Scientist: The target is a glyoxalase-like domain protein from Planctomycetota: MKLHHIGVPVKEKMPDMMNFEPIKCWATDPETTPGRVEYLFFEPGSPITEPVTSVPHLAYRVDNFQEAIQGKQCVVGPMEVVPGLWIGFFWEDGNLIEYHEVPKA

The binder is a nanobody, starting as: EVQLVESGGGLVQAGGSLRLFCAASGFTFSDYYMAWLRQAPGKRREWVALINPVGSTEYADSVKDRFTISRDNAKNTVSLQMNSLKPEDTAIYFCARFDHLSFGLWGQGTQVTVSS

Predicted starting complex, target first:
Amino acid sequence: MKLHHIGVPVKEKMPDMMNFEPIKCWATDPETTPGRVEYLFFEPGSPITEPVTSVPHLAYRVDNFQEAIQGKQCVVGPMEVVPGLWIGFFWEDGNLIEYHEVPKA
Amino acid sequence: EVQLVESGGGLVQAGGSLRLFCAASGFTFSDYYMAWLRQAPGKRREWVALINPVGSTEYADSVKDRFTISRDNAKNTVSLQMNSLKPEDTAIYFCARFDHLSFGLWGQGTQVTVSS
Repeated sequence: MKLHHIGVPVKEKMPDMMNFEPIKCWATDPETTPGRVEYLFFEPGSPITEPVTSVPHLAYRVDNFQEAIQGKQCVVGPMEVVPGLWIGFFWEDGNLIEYHEVPKA
Repeated sequence: EVQLVESGGGLVQAGGSLRLFCAASGFTFSDYYMAWLRQAPGKRREWVALINPVGSTEYADSVKDRFTISRDNAKNTVSLQMNSLKPEDTAIYFCARFDHLSFGLWGQGTQVTVSS
């Protein structure tokens, strides 16, 4: 697994955010920020809930989501955000951790 | 190194059709979701269509049933078939690489203008 980004929730939309309608969120592009930080604003009614909406998280891309989350208790998810994109959030050693998987062709 | 080059835009009358193309290079194309975004004058850039590495798709509600995204992994291309065009579809259209929740834009886009 590899660290993909650091997710940082914010209380207001930022000018450079893009809307991702399927989960009612606005996000910056971690490719354009130092340290691969993804700033996130979640609209009311988003399927992404506390603690993710207020606590920064470390996000890892994994090759097999079901194997990677085995034995972990997700506090948000597991969920399929768009076809083939699985995400899940859990606590580990006092940190909020995200695993996500994308399909391979 | 990453390059996305959009083409196929133009002027079309309302009710018409247009097909956009995107040529991709500089990355392992078949590993990524690809997307089309658009930006109308004075508006924020918005997501339009998404296609995953194996061909599954998702659309914004405003274009559902009118637009079709497709990809050719052998040619590293993405296309967008736009039918039943409306003046509200007038925008610069961008091909994007989608990674997690983020859209990467490397091209200049292609202008689509729909006259009433």

Where does it sit?

Colleague: All structures and outcomes here are computed predictions, not measurements. Numbering runs sequentially along each chain, without an antibody scheme. The binder's CDR3 meets target strands carrying H4, H5, F20, E38, E98 and H100, beside an acidic loop with D29 and E31. CDR1 and CDR2 lie against the target's V82, P83 and tail, while framework residues touch its M18, P22 and W26.

Scientist: Which way does binding move with L101N in CDR3?

Colleague: Sharply downward, by prediction. The binder's L101 rests on target F20 and I23, and with asparagine the complex has no reliable pose. A polar amide probably suits those greasy neighbours poorly.

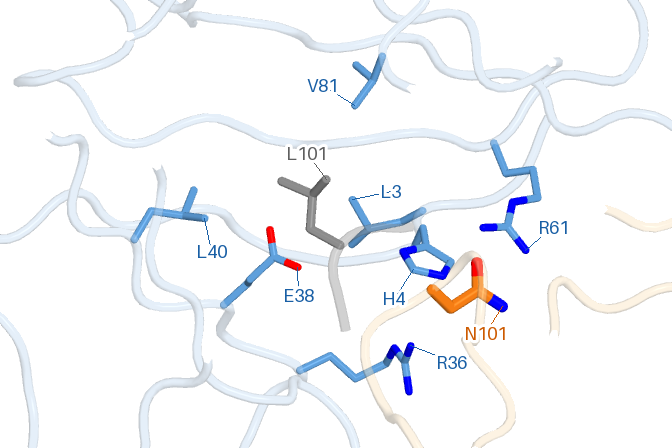
L101N overlaid on the parent's pose near target H4, E38, L40 and V81, with the old side chain gray, the new one orange and target residues blue. Each close-up shows one of several predicted models, with close polar atoms joined by dashes; the text goes by what most predictions agree on, which may be fewer bonds.

Scientist: Is the F98K, L101V variant a downgrade from the parent sequence?

Colleague: Yes, a large predicted one, with no dependable pose. Both original side chains lean on target F20. Lysine brings charge to that ring and valine shortens the reach, so either could be responsible.

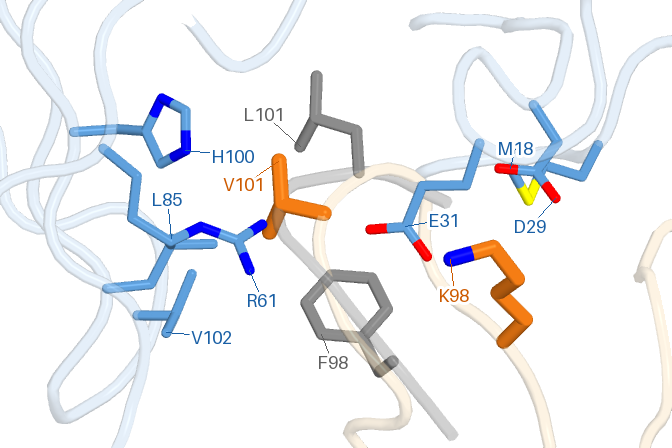
F98K and L101V, with target M18, D29, E31 and L85.

Scientist: What does S30A in CDR1 mean for binding?

Colleague: Predicted binding is essentially unaltered. Serine and alanine both just graze A105, the target's last residue, so the hydroxyl appears to contribute little.

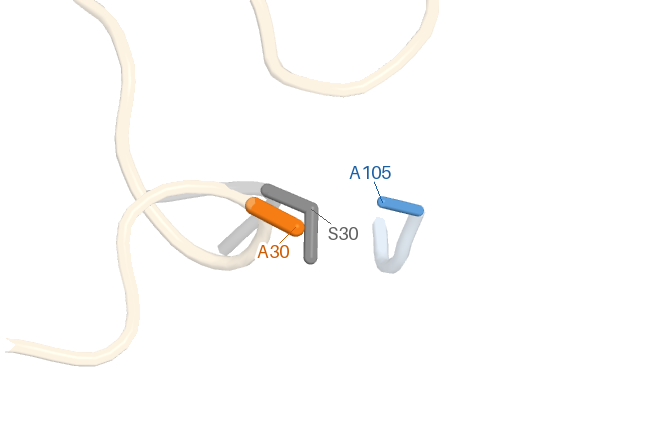
S30A beside target A105.

Scientist: How would S30Y with T57Y change engagement with the target?

Colleague: Modelled engagement stays about the same. The binder's Y30 now lies against target A105, while position 57 in CDR2 still only brushes target P83. Large rings at these margins seem to add little.

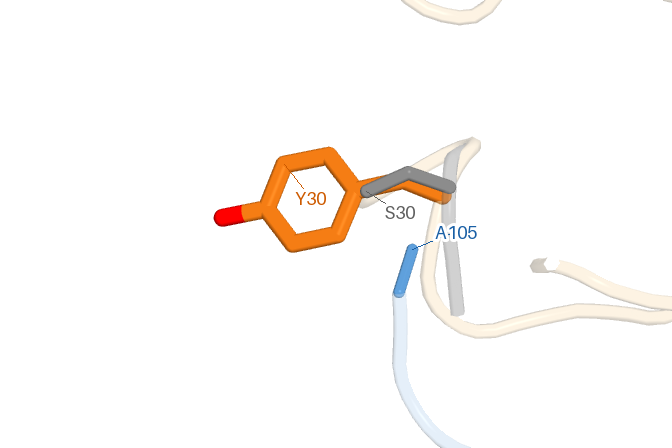
S30Y beside target A105.

Scientist: True or false: Y33L with L101P changes binding very little.

Colleague: False; predicted binding deteriorates severely, and no convincing pose emerges. The parent's Y33, in CDR1, nestles against target V82, V102 and P103 and hydrogen-bonds to the backbone of P83 and L85. Leucine cannot make those bonds, and proline may distort CDR3. Their effects can't be separated here.

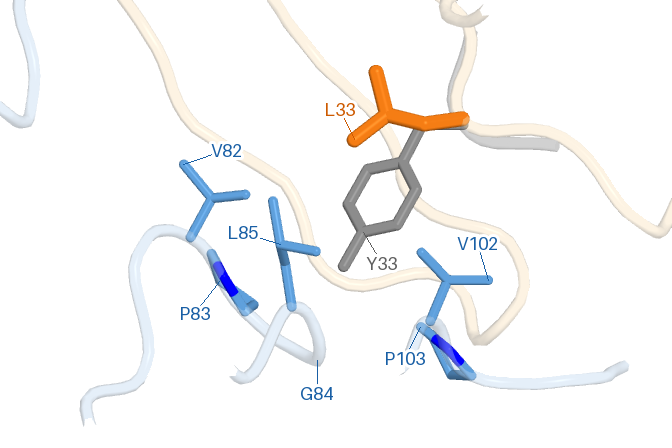
Y33L overlaid on the parent's pose, with target V82, P83, L85, V102 and P103.

Scientist: In which direction do Y33S and P53E take binding?

Colleague: Steeply downward in the prediction, leaving the placement uncertain. Serine keeps a hydroxyl but lacks tyrosine's ring and reach. Glutamate replaces a rigid CDR2 proline that touched target A105 with a flexible, charged residue. Both could contribute.

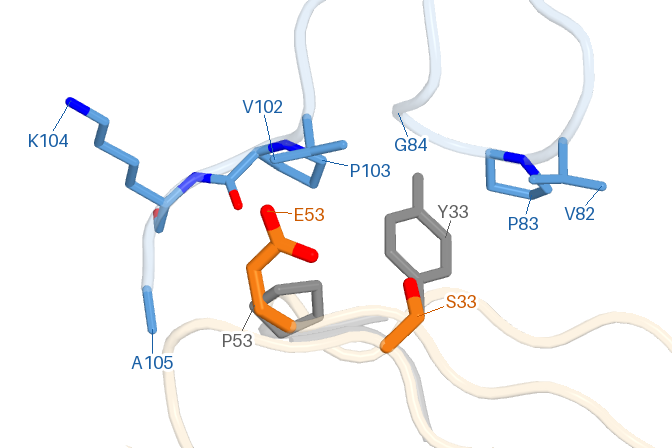
Y33S and P53E overlaid on the parent's pose, with target V82, P83, P103 and A105.

Scientist: Should N52S with P53V count as a downgrade?

Colleague: Yes, a major one as modelled, again without a trustworthy pose. The binder's N52 hydrogen-bonds to the backbone of target P83 and touches P103. Serine may be too short for that, and losing the neighbouring proline may loosen CDR2.

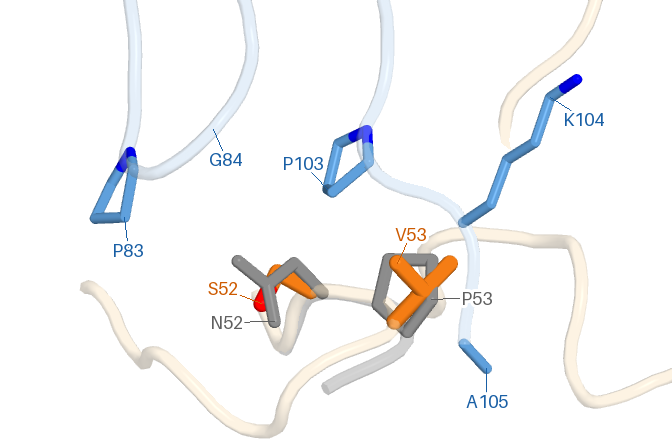
N52S and P53V overlaid on the parent's pose, with target P83, P103 and A105.

Scientist: What is the consequence of H100L in the binder's CDR3?

Colleague: Reduced predicted binding. The binder's histidine sits against target H5 and H100 and hydrogen-bonds to E98. Leucine touches target H4, L85 and H100 but cannot form that bond. New framework contacts appear, while the binder's F103 loses target F20. This cluster of histidines and acids probably prefers a polar partner.

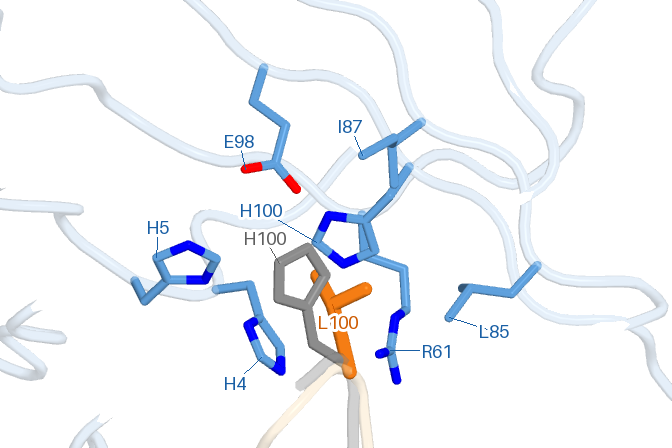
Binder H100L among target H4, H5, L85, E98 and H100.

Scientist: How would S30G with Y33L affect engagement?

Colleague: They are predicted to weaken it. The binder's G30 gains a backbone hydrogen bond with target A105, but L33 keeps only V102 from tyrosine's contacts, and binder N52 loses target P103. Since other substitutions at 30 were tolerated, the missing tyrosine is the likelier cause.

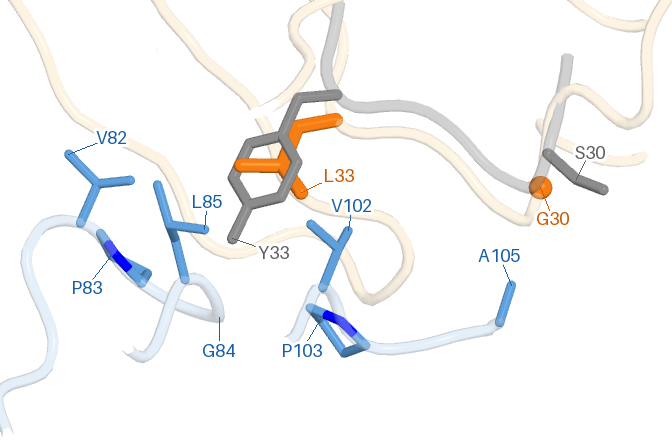
S30G and Y33L, with target V82, P83, L85, V102 and A105.

Scientist: True or false: L101F makes very little difference.

Colleague: False; predicted binding improves. Phenylalanine keeps leucine's contacts with target F20 and I23 and also reaches C25, V81 and I87. The binder's H100 gains a hydrogen bond to target E38 as well. The larger ring seems to fill a hydrophobic pocket that leucine only partly occupied, which fits the poor showing of asparagine. This variant becomes the parent sequence.

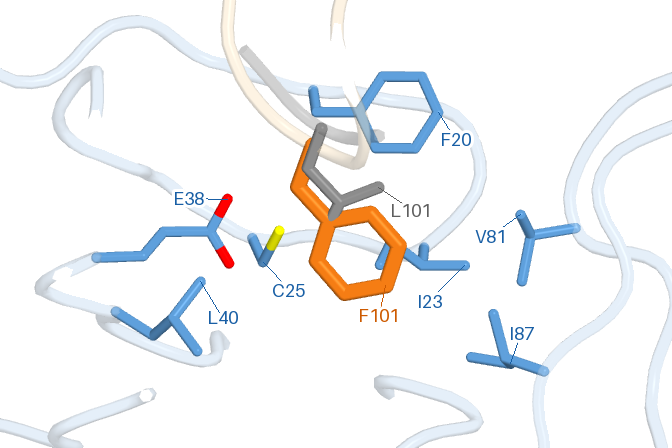
L101F among target F20, I23, C25, V81 and I87.

Scientist: Which way does binding go with E58L and D99S?

Colleague: Upward, by prediction. In CDR2, the binder's E58 hardly met target V82 and P83, whereas leucine settles against both and P22, a nonpolar patch. In CDR3, serine gives up aspartate's hydrogen bond to target H4 and salt bridge with R61, but bonds to D29 and E31. Binder Y32 also bonds to target E31. Neither substitution can be credited alone, and both join the parent sequence.

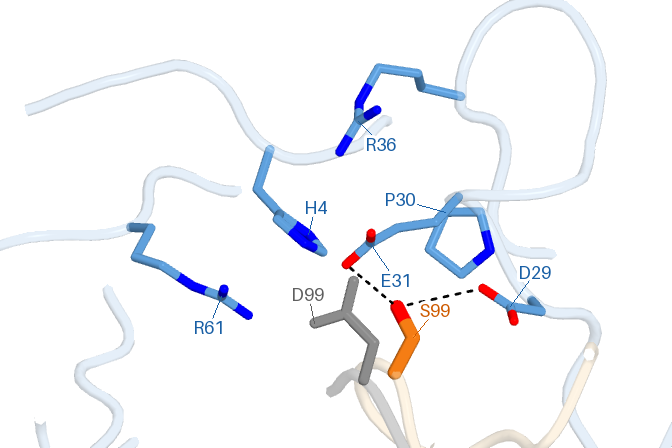
D99S, with target H4, D29, E31 and R61.

Scientist: Is the Y32V, Y33Q variant a downgrade?

Colleague: Yes, a large one in the prediction. The binder's Y32 lay against target E31 and hydrogen-bonded to it, while valine makes no lasting contact. Q33 retains only target V102, and binder S99 also loses target E31. Glutamine can form hydrogen bonds, but apparently cannot stand in for the ring.

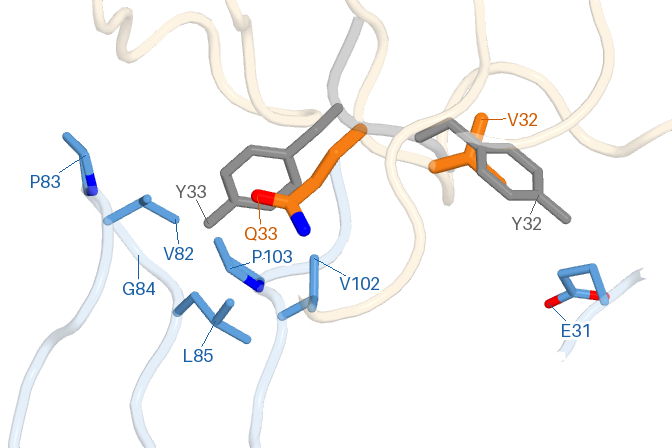
Y32V and Y33Q, with target E31, V82, P83, L85 and V102.

Scientist: How would you sum up Y33I with G104R?

Colleague: Greatly reduced predicted binding. Isoleucine, too, holds only target V102. In CDR3, arginine touches target T32, but glycine's backbone hydrogen bond to D29 disappears. Binder Y32, R45 and W47 also lose contacts, suggesting disruption well beyond the two substitutions.

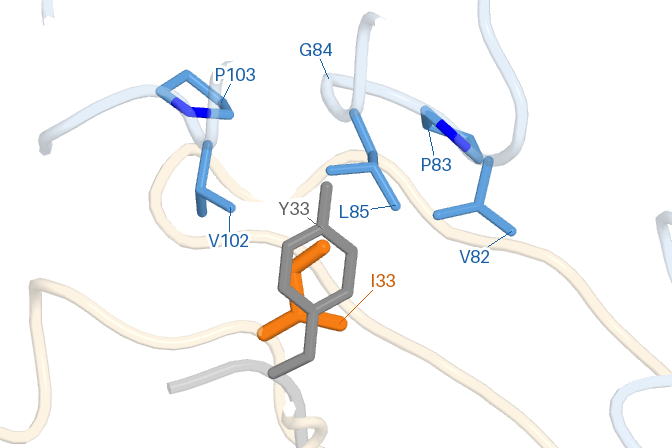
Y33I, with target V82, P83, L85, V102 and P103.

Scientist: What would G104L with L105I do to engagement?

Colleague: They weaken it drastically as modelled, and no reliable pose remains. In the parent, G104 bonds to target D29 and L105 rests on T32. Glycine may permit a backbone shape or close approach that larger residues cannot, though the branched isoleucine could also interfere.

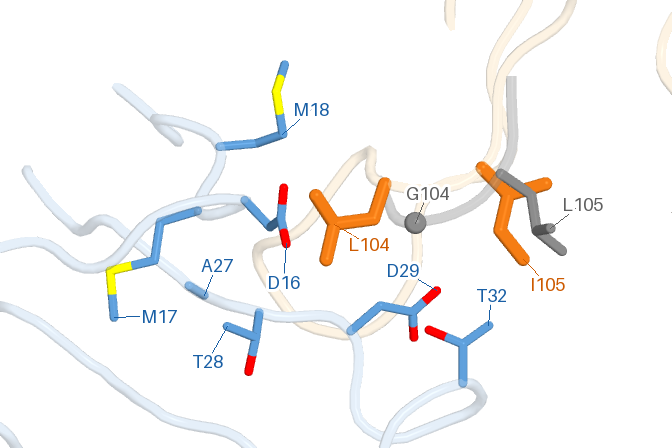
G104L and L105I, with target M18, T28, D29 and T32.

Scientist: True or false: V54L with F98Q barely changes binding.

Colleague: True, according to the prediction. Leucine extends CDR2's contact from target P103 to K104 and A105, and glutamine still lies on target F20. Position 98 evidently need not be aromatic. The parent sequence stays as it is.

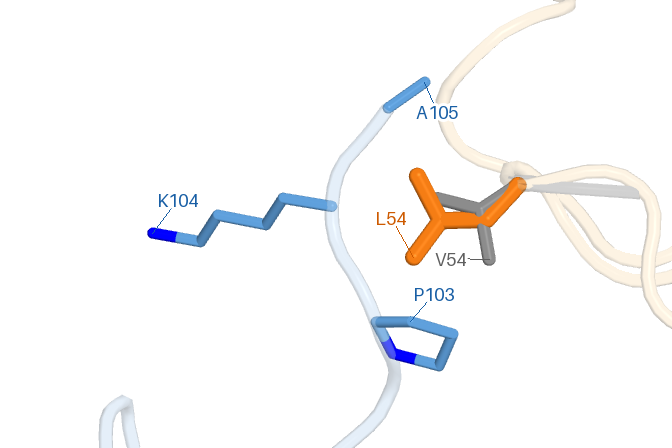
V54L beside target P103, K104 and A105.

Scientist: In which direction do S30Y and H100N move binding?

Colleague: Far downward in the prediction. The binder's Y30 only skims target A105. Asparagine still touches target H5 and H100, but loses histidine's hydrogen bonds to E38 and E98, and binder Y32, S99 and S102 each lose a bond too. S30Y was tolerated earlier, so H100N is the likelier cause. Polarity alone seems insufficient without histidine's reach and shape.

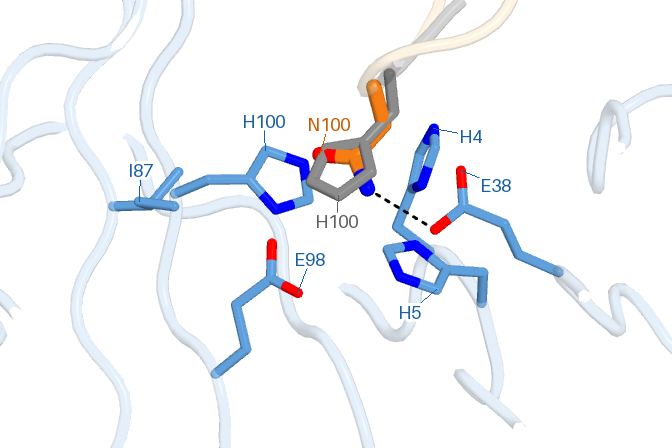
Binder H100N among target H5, E38, E98 and H100.

Scientist: Would S56G with S99E be a downgrade?

Colleague: No, essentially a lateral move in predicted binding. Binder position 56 grazes target P83 either way. Glutamate trades serine's bonds to target D29 and E31 for a bond to H4 and a salt bridge with R61, while sitting near the like charge of E31. Those gains and costs may cancel, and neither substitution is kept.

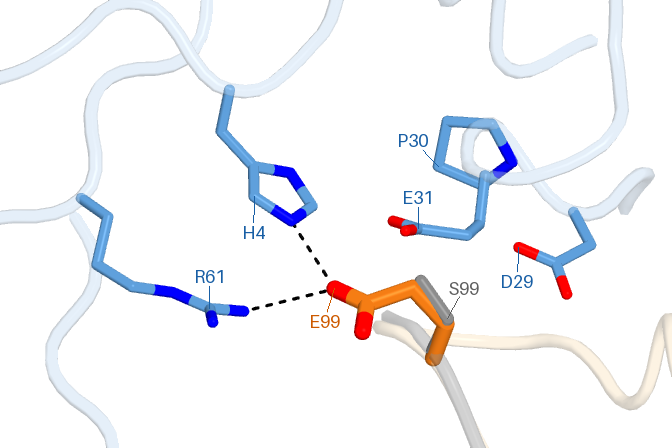
S99E, with target H4, D29, P30, E31 and R61.

Scientist: What follows from S56Y with L58M?

Colleague: Much weaker predicted binding. Yet the binder's Y56 still just brushes target P83, and M58 covers P22, V82 and P83 as leucine did. Binder V54 loses target P103, but the contacts don't explain so large a drop.

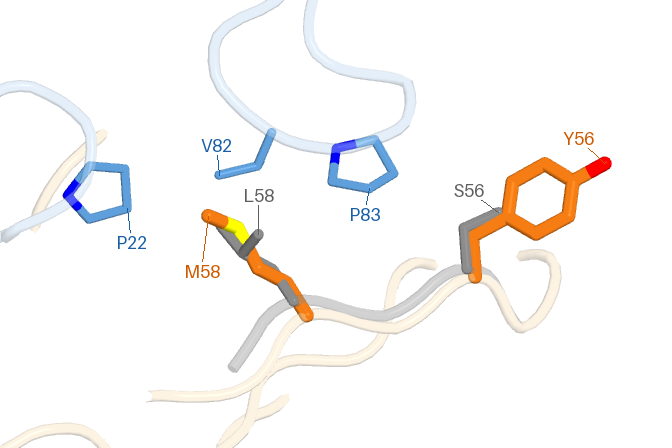
S56Y and L58M, with target P22, V82 and P83.

Scientist: How would D31E with F98Q change engagement?

Colleague: They are predicted to strengthen it, and both are carried forward. Binder position 31 has no persistent target contact with either acid, and Q98 stays on target F20. Nearby, binder F101 gains a backbone hydrogen bond to target E38, and S102 bonds to the backbone of target D29. CDR3 may be seated better, but F98Q gave no gain alongside V54L, so the credit is unclear.

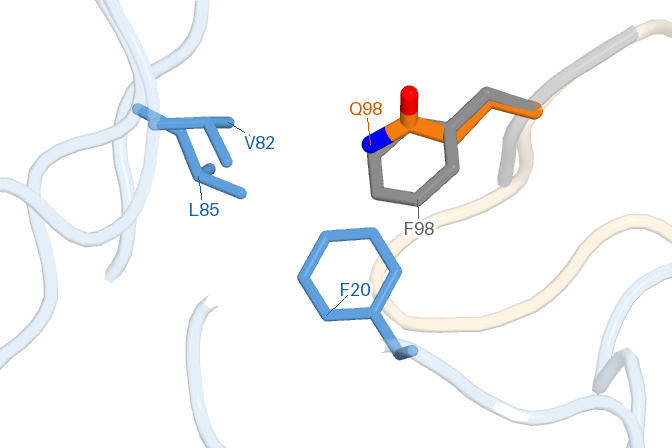
F98Q, with target F20, V82 and L85.

Scientist: Which design comes out best overall?

Colleague: The one carrying D31E, E58L, F98Q, D99S and L101F. It has a confidently modelled interface and far better predicted binding than the start: EVQLVESGGGLVQAGGSLRLFCAASGFTFSEYYMAWLRQAPGKRREWVALINPVGSTLYADSVKDRFTISRDNAKNTVSLQMNSLKPEDTAIYFCARQSHFSFGLWGQGTQVTVSS

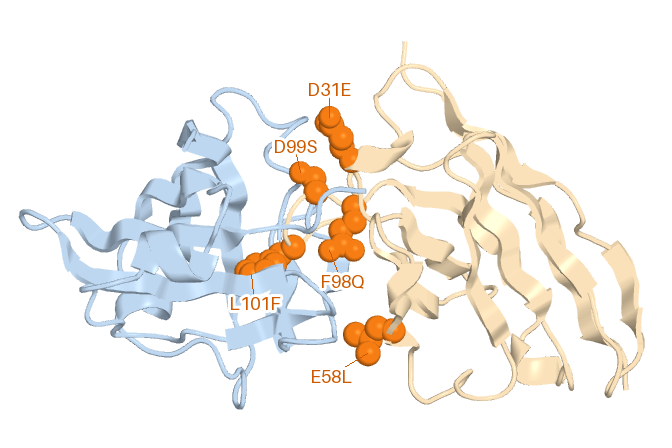
The final complex, with the target pale blue, the binder pale orange and the side chains that differ from the start as orange spheres.

Scientist: So what does this target want from a binder?

Colleague: The predictions favor a large hydrophobic ring at binder position 101, in the pocket formed by target F20, I23, C25 and I87, and histidine at binder 100, bonding to target E38 and E98. They favor tyrosine at 33, combining nonpolar contact with bonds to the backbone of target P83 and L85. With less certainty, because these changed in pairs, they favor leucine at 58 on the target's P22, V82 and P83, and keeping the binder's Y32, N52, P53 and G104.

Binder position 99 accepts serine facing the target's acidic loop or glutamate reaching its R61, 98 accepts glutamine, and 30 tolerates small or large residues. The predictions argue against a small polar residue at 101, replacing the binder's Y33 or H100, and adding bulk at 104. Extra contact with the target's very tip seems to earn little.